Single replacements in a minibinder against GreA

The target is transcription elongation factor GreA from the Parcubacteria group.

Target sequence: MFLGYHIAMQIPKRKSENRRLVPVDTFITEEKFNELKAKLKRMKEVTHPRLSEESKRLAQFGDFSENAEYQIAKGKLRGLNQRIMETEFQINHAQVIRASKNTDIVSLGHYVTIESQGRKNTYQILGSTESKPESGIISRHSPIGEALLGSSVGGEVEVQLKDRKVKYKVIKITRDQEE

Starting binder sequence: QSSSTRNEIDIIEAEIIFIEAEIRVLRRMLRNSSGGSDSAELRRILRILREQLSELKEALRFLAAQ

Folding the sequences together gives this model.
């Protein structure tokens, strides 16, 4: 899995705005959003009570032989609390991708068929946290993703890679992969 | 290399360009950071990006060997 962060968009400007001040690409698919919500629910309703009860049980054994187990249990609970806060932040700031019905223009979530060097390939453009270029999913923030966004069918884009330029022609835009 | 492999290489190289740019920005932010929880979170993100970069470079090596 590829996770990307877009630093320039997310740097906090004031101390009072956010104590977990990590820039993240907030655009995610509905599937990922539902996955995060389910994960949060399990952590709060199943995992947290279980670890909390384990910590309470171990706290009752006040001899020296139990100190290591209690410290491990407390560490697990602290780690879980951190993951809960991170997941809540992702959910609260998420911008769910809904592929536009307007397939005249490349938009986030679309499947775009492009032609380069006589070969056609289809890619989906998503947020950086779901990018998997080896599987045909490109980040909205990659040079190719940025160039394709906003392009029309029949349009051409030129992308500067490190030491070369590549040209793409937009052949087709769909909301679903089968087309 | 075939034209299909070249296109895949170009896509992966574009993602690497993005990841490397983010790593550079994070390193600059760490140099300017006063430490504490902000610095720890930045280091956590940097570790994730470095791992992703390594995976992308490995995929690139496999494709280039074809």
């Amino acid at each position: 899995m590829f996770l990307g962060y877009h630093i320039a968009m997310q740097i906090p400007k004031r101390k009072s705005e956010n104590r977990r001040l990590v820039p993240v690409d907030t655009f995610i698919t509905e599937e990922k959003f539902n996955e995060l919500k389910a994960k949060l629910k399990r952590m709060k309703e199943v995992t947290h009570p279980r670890l909390s009860e384990e910590s309470k049980r171990l706290a009752q054994f006040g001899d020296f032989s139990e100190n290591a187990e209690y410290q491990i249990a407390k560490g697990k609970l602290r780690g879980l609390n951190q993951r809960i806060m991170e997941t809540e932040f992702q959910i609260n700031h998420a911008q769910v991708i809904r592929a536009s019905k307007n397939t005249d223009i490349v938009s986030l979530g679309h499947y775009v068929t492009i032609e380069s060097q006589g070969r056609k390939n289809t890619y989906q453009i998503l947020g950086s946290t779901e990018s998997k270029p080896e599987s045909g999913i490109i980040s909205r923030h990659s040079p190719i993703g940025e160039a394709l966004l906003g392009s029309s069918v029949g349009g051409e884009v030129e992308v500067q890679l490190k030491d070369r330029k590549v040209k793409y022609k937009v052949i087709k835009i769909t909301r679903d992969q089968e087309e | 290399q075939s034209s299909s492999t070249r296109n895949e290489i170009d896509i992966i190289e574009a993602e690497i360009i993005f990841i490397e740019a983010e790593i550079r920005v994070l390193r600059r932010m760490l140099r300017n950071s006063s430490g504490g929880s902000d610095s720890a979170e930045l280091r956590r993100i940097l570790r994730i990006l470095r791992e992703q970069l390594s995976e992308l470079k490995e995929a690139l090596r496999f494709l280039a060997a074809q």

All structures and changes in binding described here are computed predictions, and none has been measured.

Mutant 1. E15D shortens binder Glu15 in helix 1, which hydrogen bonds to target Ser131 and the backbone of Ser139, and lies against Pro133 and Ser139. The mutant is a far poorer predicted binder than the starting design, which remains the incumbent. No reliable binding arrangement emerges. Because the charge is unchanged, the likely problem is reach: aspartate may be too short to make the same hydrogen bonds.

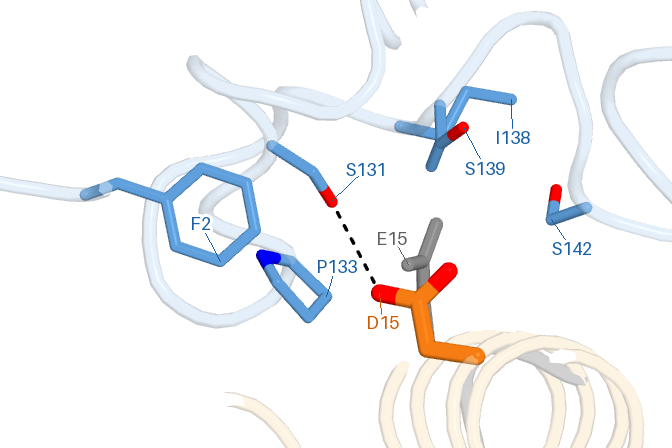
E15D near target Ser131, Pro133 and Ser139, with the old side chain in gray, the new one in orange and target residues in blue. Only one of the repeated predictions is pictured each time, with dashes for its possible hydrogen bonds; the text follows the consensus of the predictions, so the two can differ.

Mutant 2. E22M puts an uncharged methionine in place of binder Glu22, a helix 1 residue that only grazes target His6. This is expected to be a much weaker binder, and the replacement is dropped. The mutant cannot be placed on the target with confidence. So slight an original contact does not explain so large a loss.

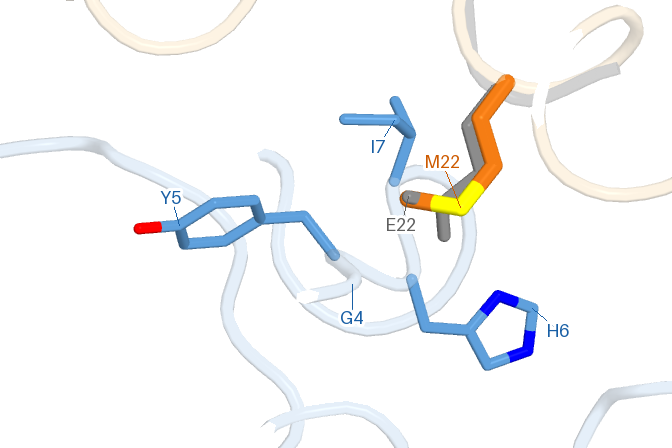
E22M laid onto the incumbent's pose, beside target Tyr5, His6 and Ile7.

Mutant 3. R44K exchanges one positive side chain for another at binder Arg44 in helix 2, which is in marginal contact with target Glu86. Predicted binding is about the same, so the incumbent keeps arginine. Lys44 forms a salt bridge with Glu86, the binder shifts, and binder Glu20 pairs with target Lys162. These ion pairs may gain little because charged groups must give up contact with water to form them.

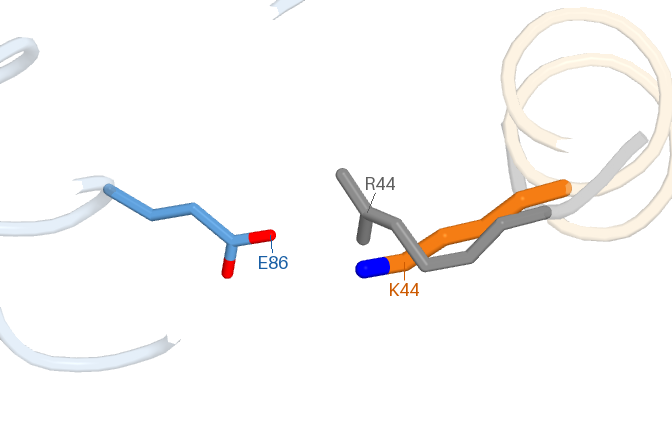
R44K shown with target Glu86.

Mutant 4. E22K reverses the charge of binder Glu22, the residue at the edge of contact with target His6. The result is a poorer predicted binder and is not kept. In a shifted pose, Lys22 rests against target Val24, binder Glu41 hydrogen bonds to target His93, and binder Arg44 and Ile45 meet target Phe89. Since methionine and lysine both lose ground, the glutamate itself seems useful, although these contacts do not show why.

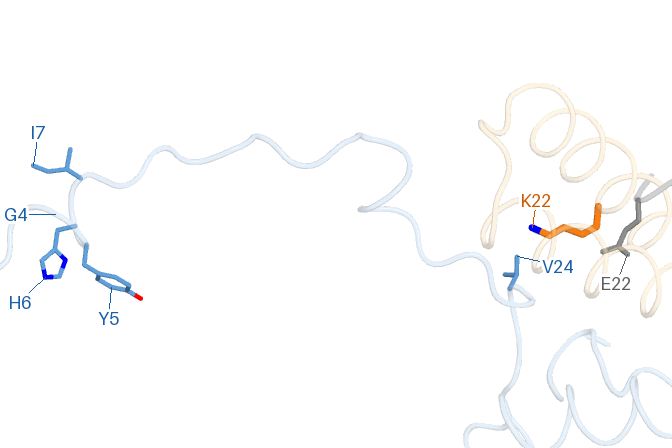
E22K with target Tyr5, His6, Ile7 and Val24.

Mutant 5. E13H places histidine at binder Glu13 in helix 1, a salt-bridge partner of target Arg164. The mutant is expected to be a far weaker binder than the incumbent, which stands. Its position on the target is uncertain. Histidine carries no negative charge, so it probably cannot stand in for the carboxylate that pairs with the arginine.

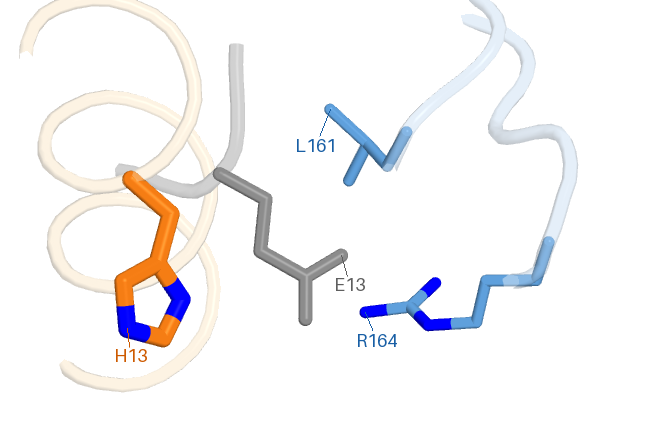
E13H beside target Leu161 and Arg164.

Mutant 6. E13V replaces the same binder glutamate, paired with target Arg164, with a short, branched hydrophobic residue. A far poorer predicted binder results, and Glu13 stays. The prediction settles on no dependable complex. Valine is also ill suited to helices, but the simplest reading of both mutants at this position is that the salt bridge matters.

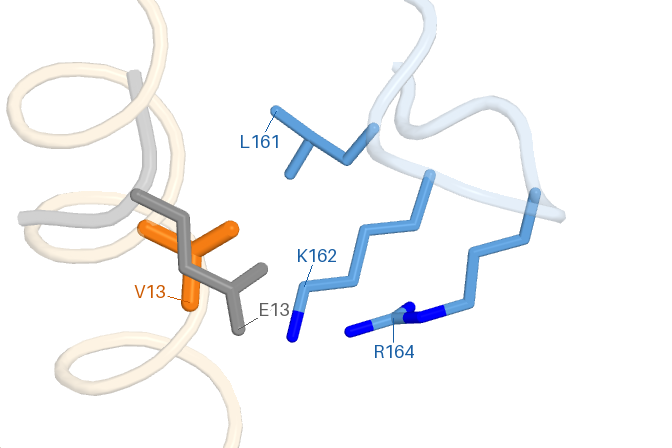
E13V beside target Leu161, Lys162 and Arg164.

Mutant 7. D10R reverses the charge of binder Asp10, which sits one helical turn from Glu13, touches target Leu161 and also forms a salt bridge with Arg164. This mutant is expected to be a much weaker binder and is set aside. New contacts cannot be assigned reliably. The longer, positive side chain presumably turns attraction to Arg164 into repulsion.

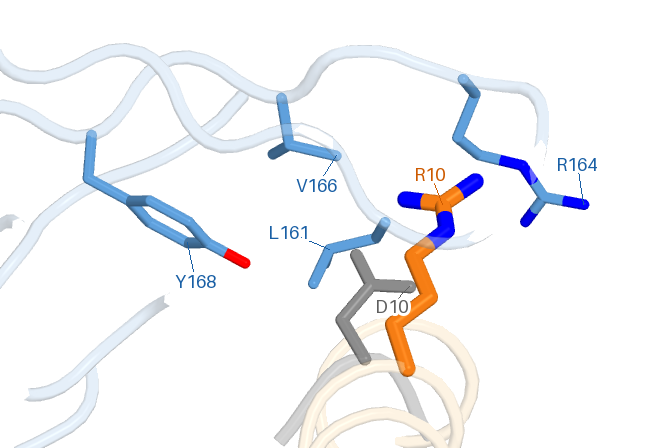
D10R among target Leu161, Arg164, Val166 and Tyr168.

Mutant 8. A14H enlarges binder Ala14 in helix 1, whose methyl group sits against target Pro143 and Ile144. Compared with the incumbent, the mutant is a far poorer predicted binder, so alanine is retained. No convincing bound pose is found. A polar ring is probably too bulky for a spot where the helix comes close to hydrophobic target residues.

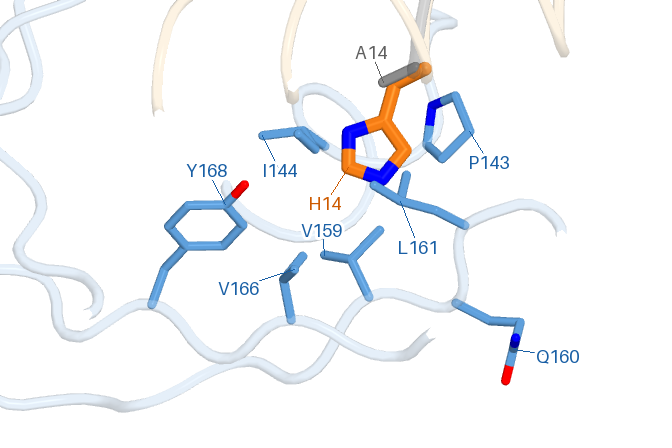
A14H laid onto the incumbent's pose, near target Pro143, Ile144 and Leu161.

Mutant 9. Q52K introduces lysine at binder Gln52 in helix 2, which has no consistent contact with the target. The mutant is a better predicted binder and becomes the incumbent. The pose adjusts, and Lys52 hydrogen bonds to the backbone of target Ser131. The longer side chain plausibly brings its amino group within reach of a backbone carbonyl, tying helix 2 to the loop that binder Glu15 already engages.

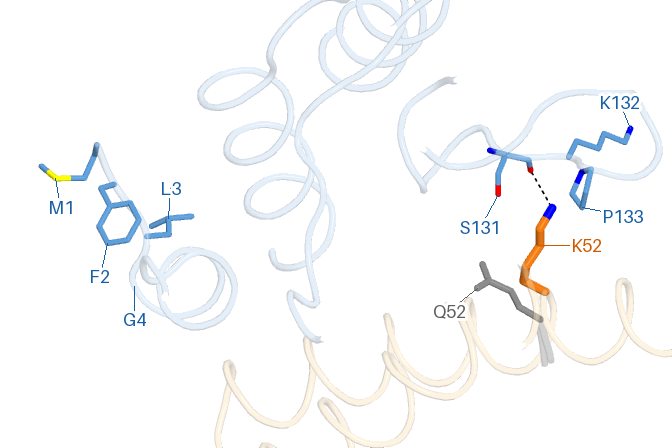
Q52K with target Ser131, Lys132, Pro133 and the N-terminal residues Met1 to Gly4.

Mutant 10. N7H changes binder Asn7 in helix 1, which in the new incumbent hydrogen bonds to target Asn121 and the backbone of Ser116. The mutant is expected to be a far weaker binder and is not carried forward. His7 keeps these hydrogen bonds and adds packing against target Ser116, Arg119 and Asn121, but the binder moves and its Arg44 loses the salt bridge that it makes with target Glu86 in the incumbent. The local contacts do not account for the loss; fitting the larger ring may disturb how the whole binder sits.

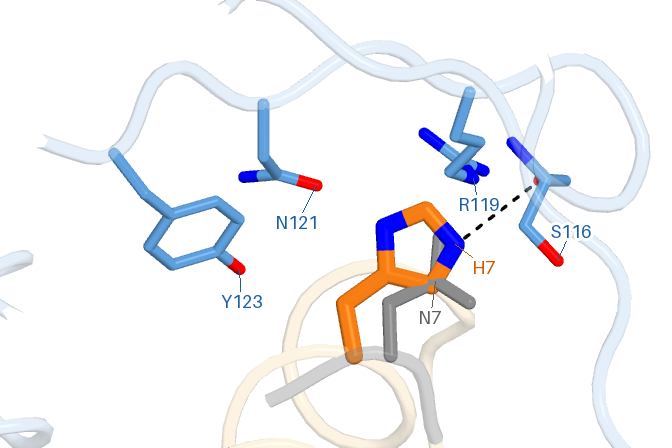
N7H among target Ser116, Arg119, Asn121 and Tyr123.

Mutant 11. I45F puts an aromatic ring at binder Ile45 in helix 2, a residue without a persistent target partner. Predicted binding is essentially unchanged, and the incumbent stands. Phe45 lies against target Val22, Val24, Thr26, Phe89 and His93, and in the altered pose binder Glu15 gains contact with target Ile138 and hydrogen bonds to Ser139 and Ser142. Losses elsewhere appear to cancel these gains. Binder Asn7 gives up its hydrogen bond to target Asn121, binder Ile17 leaves target Pro143, and binder Arg44 no longer pairs with target Glu86.

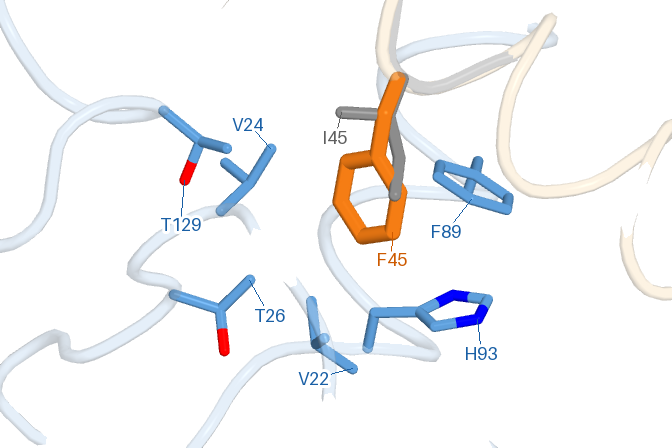
I45F with the earlier binder laid onto the mutant's pose, near target Val22, Val24, Thr26, Phe89 and His93.

Mutant 12. F18G removes the side chain of binder Phe18 in helix 1, which rests against target Ser128 and His141. The mutant is a far better predicted binder and becomes the incumbent, now carrying F18G+Q52K. Gly18 only brushes target His141, Ser142 and Pro143. As the binder resettles, its Glu15 gains a hydrogen bond to target Ser142 and packing against Ile138. Binder Asn7 gains contact with target Ser116 but loses its hydrogen bond to Asn121, and binder Ile11 and Ile12 leave target Pro133. Glycine usually destabilizes a helix, so the improvement suggests that the phenyl ring obstructs a more favorable fit.

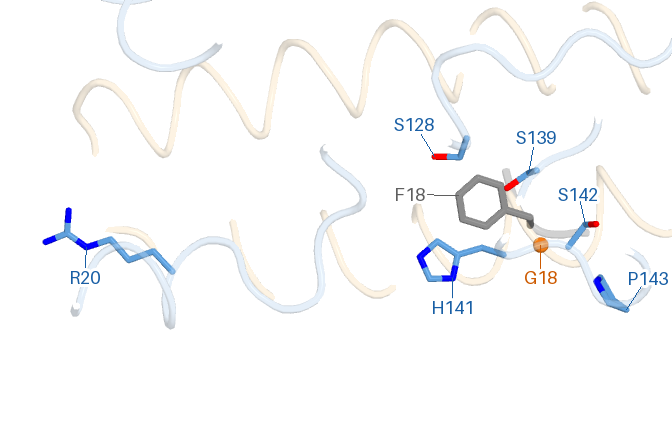
F18G near target Ser128, His141, Ser142 and Pro143.

Mutant 13. E8L substitutes leucine for binder Glu8 in helix 1, which makes no stable target contact. This is expected to be a weaker binder, and glutamate stays. Leu8 meets target Pro133, as do binder Ile11 and Ile12, while binder Lys52 trades packing against target Thr129 for Ser131. The added hydrophobic contact does not explain the decline, though it may partly undo the seating reached with F18G.

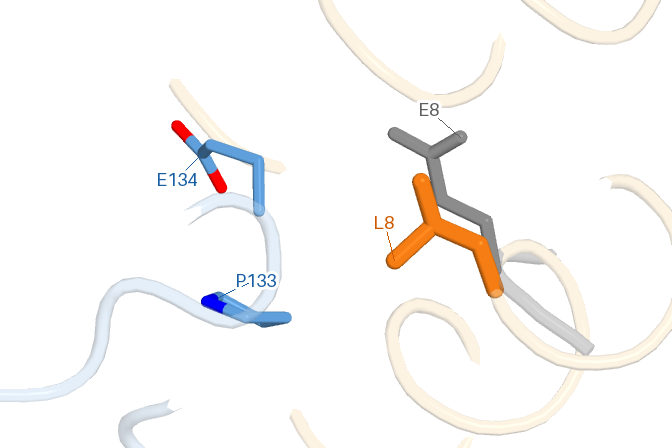
E8L beside target Pro133 and Glu134.

Mutant 14. I17M gives an unbranched, flexible side chain to position 17 of binder helix 1, where isoleucine touches target Pro143 and Leu161. The mutant is neither a better nor a poorer predicted binder and is not adopted. Met17 keeps those contacts and also reaches target Lys162. Either hydrophobic side chain seems able to cover this patch.

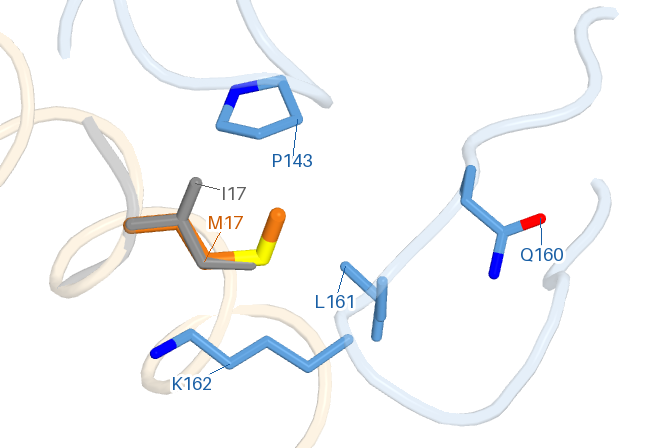
I17M with target Pro143, Leu161 and Lys162.

Mutant 15. S37G removes the small side chain of binder Ser37 in helix 2, which lies against target Phe89. Expected binding stays level with that of the incumbent, which is retained. Gly37 keeps only a glancing contact with the ring, suggesting that the serine contributes little there.

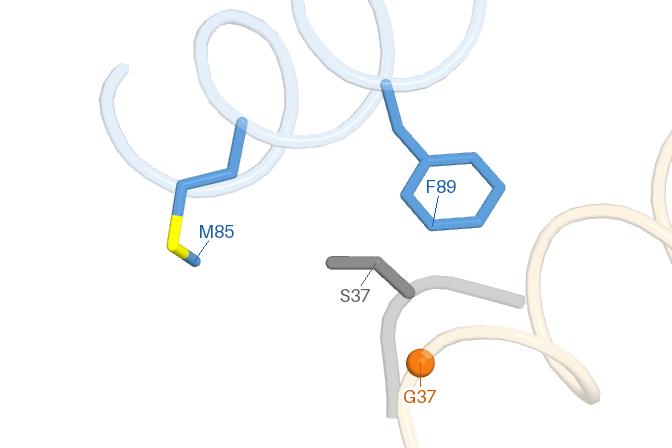
S37G beside target Met85 and Phe89.

Mutant 16. R6E reverses the charge of binder Arg6, which sits near the start of helix 1 against target Gln117. The two designs are comparable predicted binders, so arginine remains. Glu6 scarcely reaches Gln117. This contact is probably peripheral, since neither its weakening nor the opposite charge has much effect.

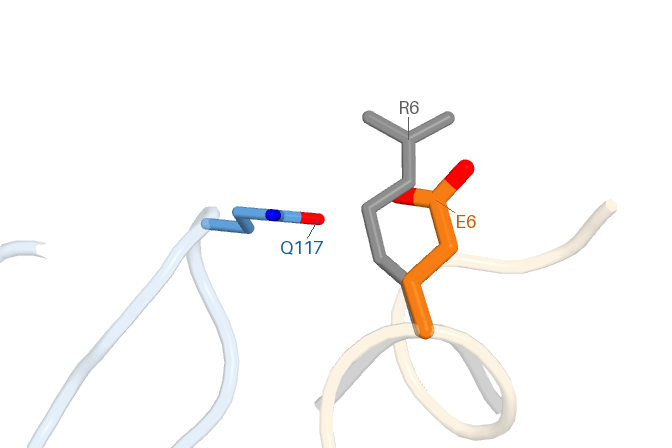
R6E shown with target Gln117.

The best design overall is F18G+Q52K. It is expected to be a far stronger binder than the starting design, and its interface is predicted with confidence.

Final binder sequence: QSSSTRNEIDIIEAEIIGIEAEIRVLRRMLRNSSGGSDSAELRRILRILREKLSELKEALRFLAAQ

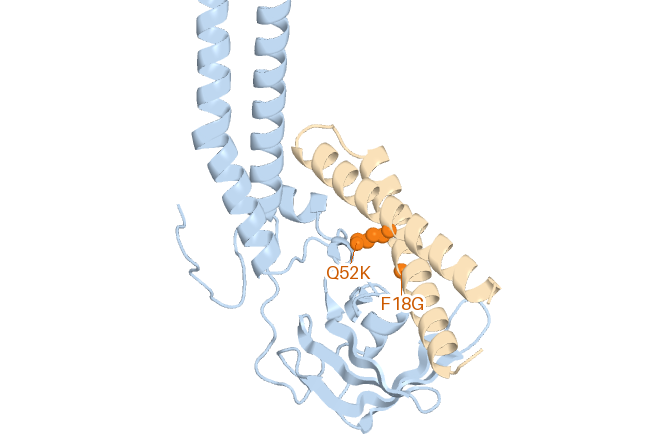
The final complex, with the target in pale blue, the binder in pale orange and the replaced residues of F18G+Q52K as orange spheres.

The predictions favor a binder whose first helix presents well-placed acidic groups. Binder Asp10 and Glu13 pair with target Arg164, while binder Glu15 appears to need its full length to hydrogen bond with target Ser131, Ser142 and the backbone of Ser139. Alongside them, hydrophobic binder Ile11, Ala14 and Ile17 cover target Tyr123, Pro143, Ile144 and Leu161, with methionine tolerated at position 17. Compact residues are favored along this face of the binder: asparagine over histidine at 7, alanine over histidine at 14, and glycine over phenylalanine at 18.

On helix 2, the predictions favor lysine at binder position 52, reaching the backbone of target Ser131, whereas the replacements at 37, 44 and 45 make little difference. Binder Glu22 is also best kept; in the final complex it hydrogen bonds to target Ser128 and touches His141, despite the like charge of Asp25 nearby. The changes to avoid are removing or reversing the charges facing target Arg164, shortening binder Glu15, putting leucine at binder position 8, and placing bulky rings at 7, 14 or 18. Added contacts alone are a poor guide, since the largest predicted gain against this target comes from removing a side chain.